# Designing a minibinder against a GPP34 family phosphoprotein

The target was a GPP34 family phosphoprotein from Actinomycetes.

Target sequence: MSVTLPEELLLIVLDDVAGSVRAGRPALDFGLAGGQLLELALASRIDVVDKKVAVVDPRPVGDPDIDRALERIATSKRQRKPQDWVQALHKPLRAGYSDRLVKQGMVRLENRRVLGIFPVRRFPAVDAAVETETRGRLRSVLVEGADPDPRTAALVSLLRAADMVKKLFPDADRGAIKRRAKEVSEGEWAGAAVRKAVESVNAAVAGAVAAATAAGAASSST

Starting minibinder sequence: DEKYVFRVETYIEDGKRIAEIFVKDEEGEEYLIKEREVKKKYSKKQLKEIAKKFAKFLQDNFGEEKNEKSHKKAYEYLEKLLFQ

A model of the two together, with the target as the first chain:
Amino acid sequence: MSVTLPEELLLIVLDDVAGSVRAGRPALDFGLAGGQLLELALASRIDVVDKKVAVVDPRPVGDPDIDRALERIATSKRQRKPQDWVQALHKPLRAGYSDRLVKQGMVRLENRRVLGIFPVRRFPAVDAAVETETRGRLRSVLVEGADPDPRTAALVSLLRAADMVKKLFPDADRGAIKRRAKEVSEGEWAGAAVRKAVESVNAAVAGAVAAATAAGAASSST
Amino acid sequence: DEKYVFRVETYIEDGKRIAEIFVKDEEGEEYLIKEREVKKKYSKKQLKEIAKKFAKFLQDNFGEEKNEKSHKKAYEYLEKLLFQ
């Protein structure tokens, strides 16, 4: 069983905050939806034709969560833009992928009360092997300049689309990492047949995150 | 030095305006504690005032002991702020 892009994305975010998620909640959820669409695009199950997502091969990829997204697209009565699918798919994904990581033994569920009042859930690591390996590949490419394999490049492109690259390695030069993520994302890592669909999905994730950010305002108080 | 730090954001999702309220713990980690549809558009200043009023309410009304009543009262007050 291979680890999917949504799983890697979630593992990186959860472990980065000791099992908690920092700001940008819509960004993570849109990134998870984008990860599902990227998996389908990379597996040649969907394409983007006339700015709308089309199923070009309805065969399941063998992952229950990715295949559920594929079936939902395949049975939709109308074709929709990639960003519309990011919006349509995202809501259950954080909870669903968190539960999946718990069942796989990678993280555990920890119920906590913040300030003694507010119940929250944390997902601290139990078996960090996958997360550690994923972070190692990301550091090698983003900080150390190594050439990425296609799976690592896909994850970098998704992280960049979801505006999550800046916080990955707080010990490193943030500007340099941002520039490197752009280089990787814009490279020829995706095969020619799927590159346009991949670019469209990443643009849709970025668009969804930007729209949510523009509509919202952050405020703090004593 | 600040005992209660909250942040309020809004965004549009499927044509609906959603407000999200975050709380920061003593180690600086943020957690989403409430998400709900709101019908009014809030300015950044208004969101800051909501966060301040909520923080002040908690500071004024809850001591060291916190329980299910504290949770319920906190959310009831937050509902009032979001409908003002």

Every structure and binding outcome described here came from computation, not from experiment.

## Contacts around target residues 113–119 and the C-terminal tail

When H71E was introduced into the binder's second helix, predicted binding improved. The histidine had rested against target I117 and P119. The glutamate kept the P119 contact, gave up I117 and formed a salt bridge with target R113. Elsewhere, binder E68 lost its own bridge to R113, and binder E2 left target T222.

The arginine had thus changed partners, so one reasonable inference was that position 71 presented a negative charge to it better than position 68 did. H71E was carried forward, and this mutant became the reference, the best design so far against which the next mutant was compared.

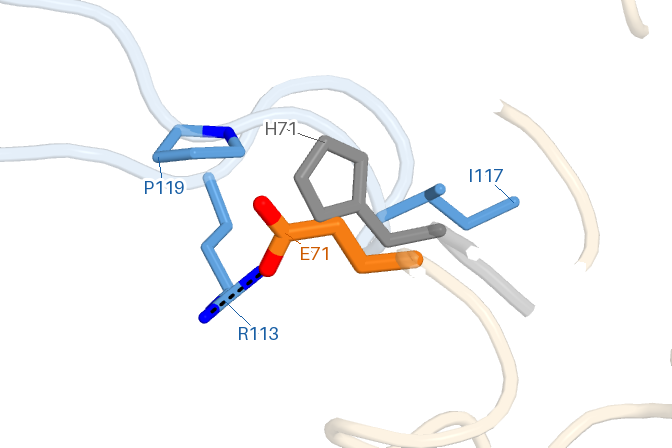
The H71E edit, with the old side chain in gray, the new one in orange and target R113, I117 and P119 in blue. Here and below, any dashes link polar atoms that lie close in one sampled model; only those that persist from model to model count as bonds in the text.

Carrying K44H in its first helix, the binder was predicted to attach about as firmly as the reference. The lysine had only grazed A218 and S219 in the target's C-terminal tail. The histidine settled against A218 and made a hydrogen bond to the backbone of target A217. Such a bond replaces bonds to water, which may explain why it brought no clear gain. The edit was not kept.

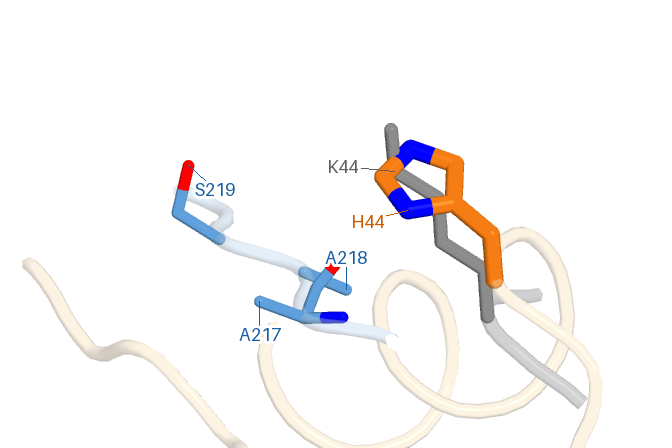
The K44H edit beside target A217, A218 and S219.

Swapping in E9M on the first strand left a binder expected to bind much like the reference. The glutamate had lain against target A217, and the methionine kept that contact while also reaching target P26. A flexible nonpolar side chain suits a proline ring, but here the added contact apparently counted for little. The binder retained E9.

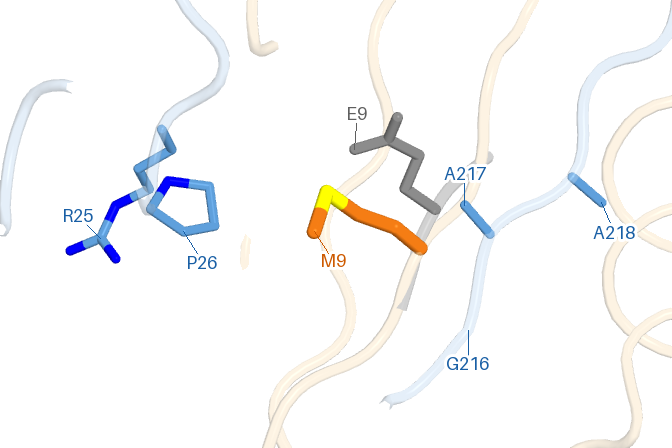
The E9M edit with target R25, P26 and G216 through A218.

Relative to the reference, the loop edit K66R was predicted to bind about the same. Both lysine and arginine lay along target G116 and I117, and the arginine added a hydrogen bond to the backbone of target L115. Both are long and positively charged, so they probably filled the same role. K66 stayed.

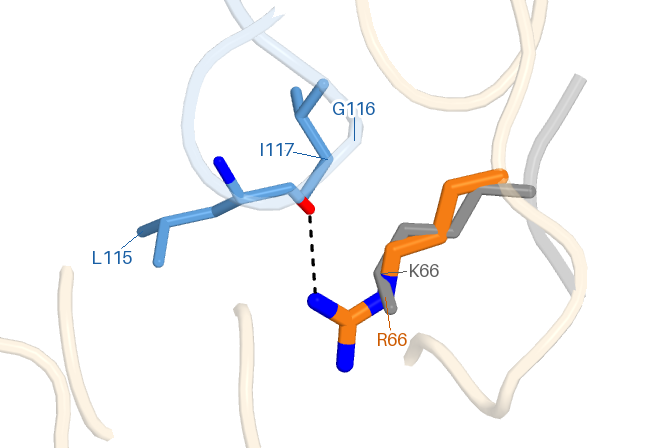
The K66R edit next to target L115, G116 and I117.

For L47I, in the first helix, the model expected binding to hold. The leucine had made only glancing contact with target A218, whereas the isoleucine sat against target A215. Meanwhile, binder L58 lost its contact with target I117. Moving the side chain's branch point seemed to trade one small nonpolar contact for another, and the edit was dropped.

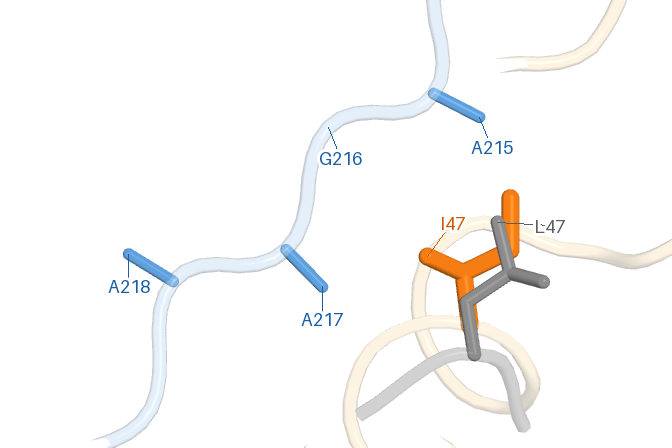
The L47I edit alongside target A215 through A218.

## The binder's sheet and its surroundings

The predicted effect of F6P/E29K was that binding became neither stronger nor weaker. On the first strand, binder F6 had leaned on target F118, while the proline merely brushed target S220. On the third strand, binder E29 had touched target A18, hydrogen-bonded to S20 and formed a salt bridge with R22, although it also lay near the like charge of target D15. The lysine retained only a faint contact with A18.

The binder also shifted on the target. Binder T10 gained a hydrogen bond to the backbone of target G216, binder D14 gained a salt bridge with target K91, and binder L58 lost target I117. The new contacts may have offset the losses, but the effects of the two edits could not be separated. Neither was carried forward.

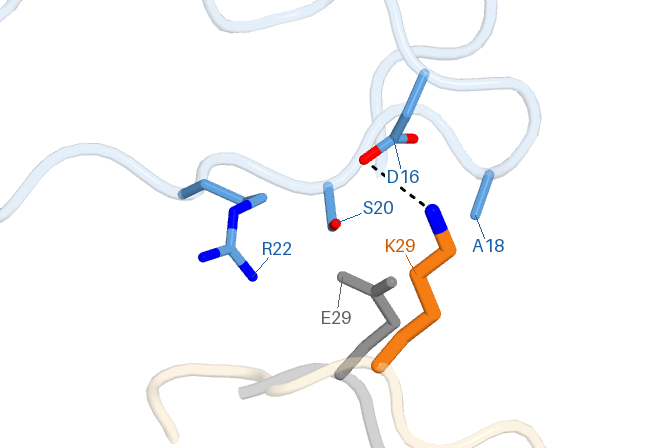
The E29K edit with target D16, A18, S20 and R22.

When K52Y was introduced into the first helix, computed binding stayed about the same. The lysine had had no consistent partner on the target. The tyrosine lay against target S220 and made a hydrogen bond to it through its own backbone. Binder F22, L47 and Q59 picked up contacts with target R25, G216 and T222, respectively, while binder E13 lost its hydrogen bond to target H90. The added contacts did not amount to a better design, so K52 remained.

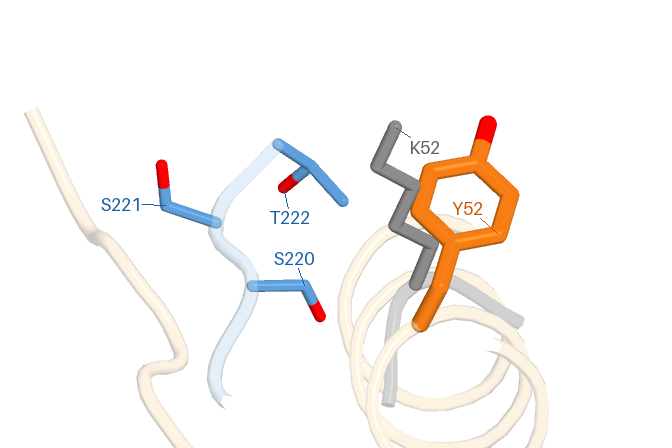
The K52Y edit near target S220, S221 and T222.

With L32I on its third strand, the binder was expected to attach as firmly as before. The leucine had rested on target R25, whereas the isoleucine only skimmed target R25 and R94. Binder Y11 gained a hydrogen bond to R25, which may have made up for the looser packing. The reference was unchanged.

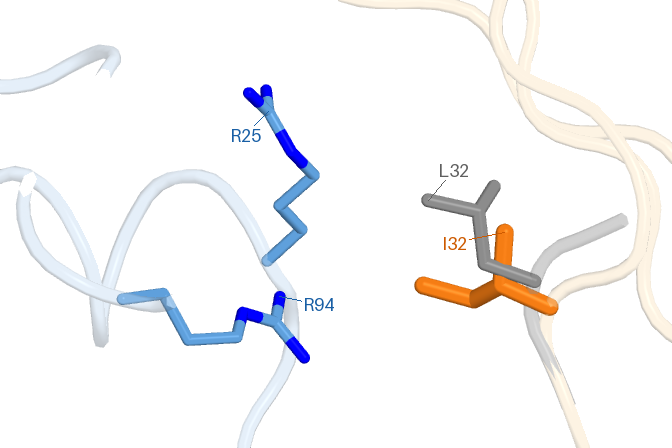
The L32I edit with target R25 and R94.

Swapping in D25G on the second strand gave a mutant whose modelled binding matched the reference. In that reference, the aspartate had been only marginally in touch with target R112 and V114, and the glycine kept just a slight contact with V114. Binder E29 lost its hydrogen bond to target S20 but also escaped the like charge of target D15. The aspartate seemed to contribute little here, but removing it brought no gain, and it stayed.

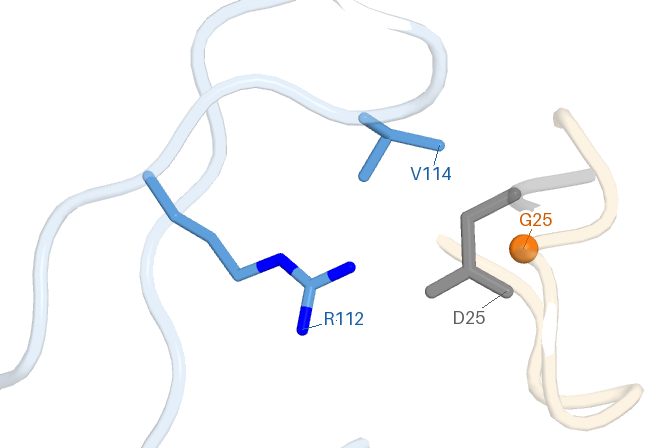
The D25G edit beside target R112 and V114.

Relative to the reference, Y11F/F54L was predicted to bind better. On the first strand, binder Y11 had hardly reached target A212 and A215. Phenylalanine, the same ring without the hydroxyl, settled against target R25, P26 and A212. In the first helix, binder F54 had contacted target F118, and the leucine made no lasting contact with the target. Elsewhere, binder E13 and E26 gained salt bridges with target R25 and R112, respectively, and binder E35 came to rest against R25.

A plausible reading was that the less polar ring fitted better against the proline, the alanine and the hydrocarbon part of the arginine. This mutant alone, however, could not assign the gain to either edit. Both were carried forward into the new reference.

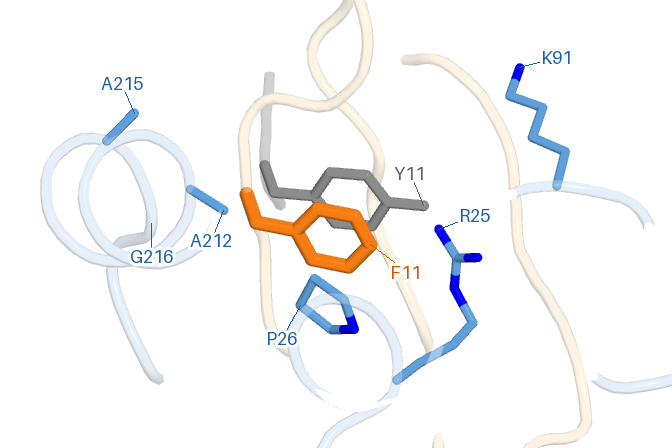
The Y11F edit among target R25, P26, K91, A212, A215 and G216.

For E13M, farther along the first strand, the model expected binding to rise. The glutamate had formed a salt bridge with target R25 and had both touched and hydrogen-bonded to target H90. The methionine gave up those polar bonds and nestled among target R25, P26, D29, F30 and H90. Beside it, binder I12 gained a main-chain hydrogen bond with target A212, and binder D14 gained a hydrogen bond to target H90 and a salt bridge with target K91. Binder E20 lost its bridge to R25.

Despite the charged residues around it, this site seemed to prefer a flexible nonpolar side chain. Methionine can adapt to the rings of proline, phenylalanine and histidine without the cost of stripping water from a charge. E13M joined the reference.

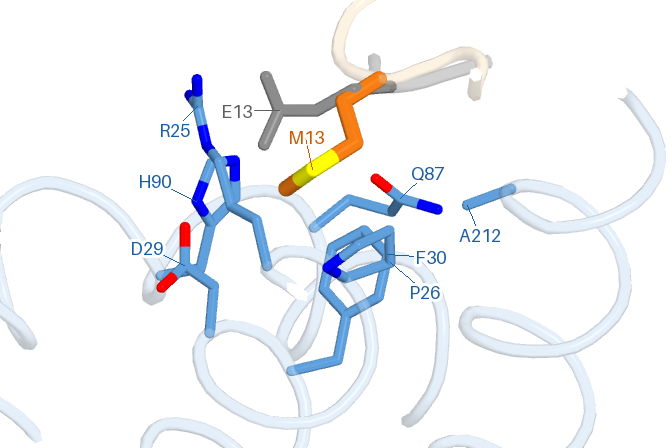
The E13M edit with target R25, P26, D29, F30, Q87, H90 and A212.

The expected effect of V8I, also on the first strand, was no real change in binding. The valine's backbone had hydrogen-bonded to that of target A218, and the isoleucine's backbone paired with target S220 instead. These were main-chain interactions, and both residues are beta-branched and well suited to a strand, which probably made them interchangeable. V8 was retained.

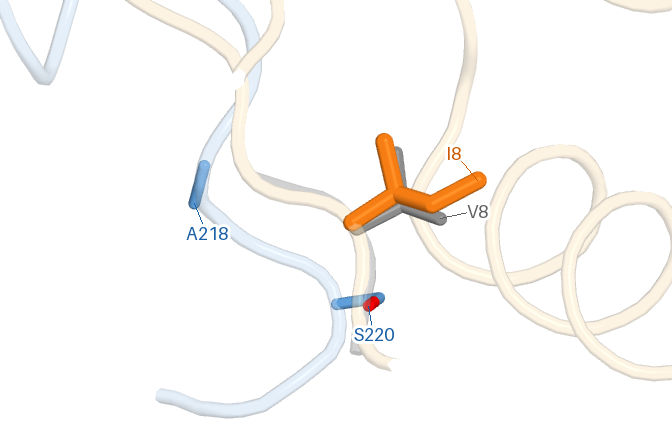
The V8I edit next to target A218 and S220.

## The surface around target F118

When L54F restored the original residue in the first helix, predicted binding stayed about the same. Where the leucine had had no stable partner, the phenylalanine again met target F118. Binder R7, L47 and K52 gained contacts with target S221, S219 and T222, respectively, while binder L58 lost target I117.

This reversal isolated position 54, although in a binder that now carried M13. Its lack of effect suggested that Y11F had supplied the earlier gain of Y11F/F54L. The reference kept L54.

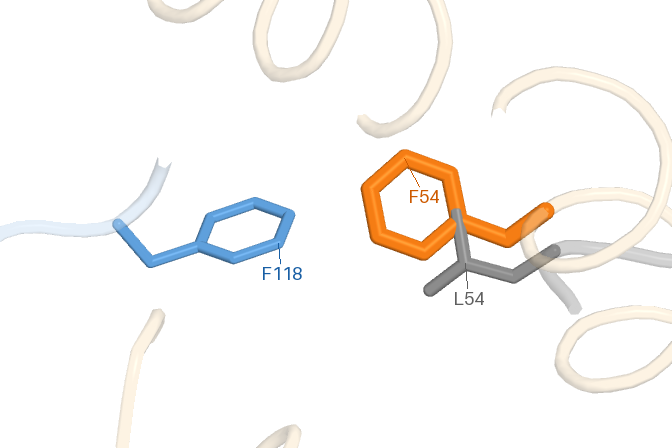
The L54F edit with target F118.

Carrying E9S/I33T, the binder was predicted to attach less firmly. On the first strand, the serine lost the glutamate's contact with target A217 and only grazed target A218 and S219. On the third strand, the threonine still touched target F118, as the isoleucine had. Binder E29 was also no longer close to the like charge of target D15, which should not in itself have hurt.

Threonine is smaller and more polar than isoleucine, so it may have made a poorer partner for the aromatic ring. The shorter side chain at position 9 could also have contributed. Neither edit was kept.

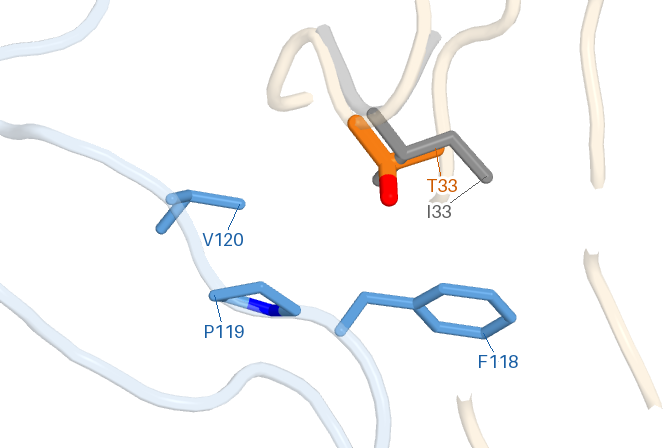
The I33T edit beside target F118, P119 and V120.

Swapping in F6L on the first strand produced a weaker predicted binder. The phenylalanine had lain against target F118 while its backbone hydrogen-bonded to target S219 and S220. The leucine preserved only the main-chain pairing with S220. Binder Y31 also lost a hydrogen bond to the backbone of target A18, and binder L58 lost target I117, although binder Q59 gained a hydrogen bond to target T222.

Losing the contact between aromatic rings may have mattered in this pose. Yet F6P/E29K had lost it too without a net penalty, in an earlier reference and with a shifted pose, so that contact alone did not explain both results. F6 stayed.

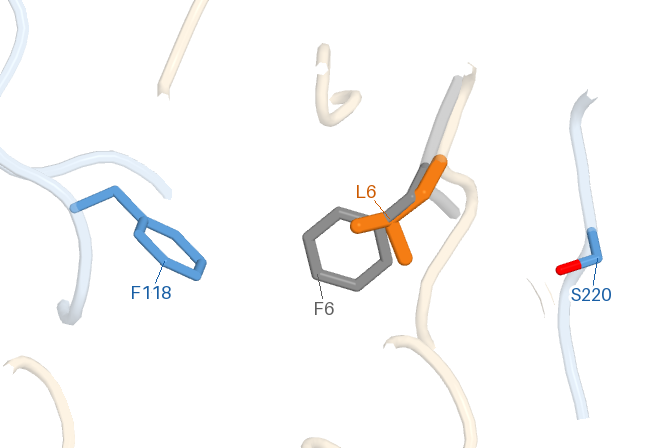
The F6L edit with target F118 and S220.

Relative to the reference, D25L/I33N was predicted to bind far worse. In this reference, binder D25 on the second strand formed a salt bridge with target R112, and binder I33 on the third lay against target F118. The mutant could not be placed reliably on the target, so there were no new contacts to interpret.

Leucine cannot form the salt bridge, and asparagine would bring a polar amide to a nonpolar surface. Since D25G had been tolerated earlier and both mutants with a polar residue at position 33 had fared worse, I33N was the likelier cause. It was never tested alone, however, and leucine at position 25 may have carried its own cost. Both edits were discarded.

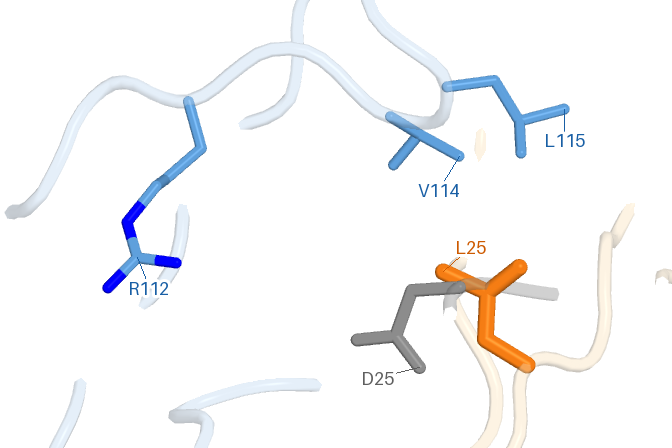
The D25L edit near target R112, V114 and L115.

## The interface as a whole

The best design overall was Y11F/E13M/F54L/H71E. It was predicted to bind far better than the starting design, and its interface was modelled with confidence.

Final minibinder sequence: DEKYVFRVETFIMDGKRIAEIFVKDEEGEEYLIKEREVKKKYSKKQLKEIAKKLAKFLQDNFGEEKNEKSEKKAYEYLEKLLFQ

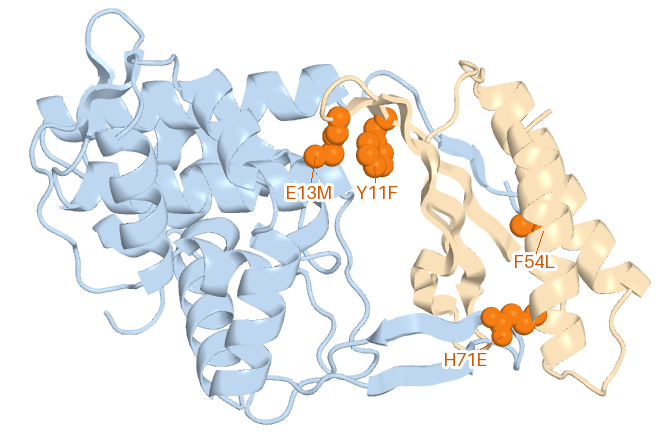
The whole final complex, with the target in pale blue, the binder in pale orange and the side chains of Y11F/E13M/F54L/H71E as orange spheres.

The predictions favored nonpolar side chains facing target R25 and P26: methionine at binder position 13 and, on less direct evidence, phenylalanine at 11. They also favored glutamate at 71, opposite target R113. Other acidic residues accompanied these in the final model, with binder D14, D25, E29 and E35 bridging to target K91, R112, R22 and R25, respectively, although none was shown to be essential.

Around target I117 and F118, the favored design kept a nonpolar surface built from binder F6, V23, I33, L58, F62, A74 and Y75. Of these, only positions 6 and 33 were edited, and the results supported keeping phenylalanine and isoleucine there. Nearby position 54 accepted either leucine or phenylalanine. Along the target's tail, binder positions 6, 8, 10 and 12 supplied backbone hydrogen bonds, while extra contacts to that tail from the first helix brought no predicted gain.

The changes to avoid, by these predictions, were leucine at binder position 6 and, with the caution owed to paired edits, a small polar residue at position 33 facing target F118.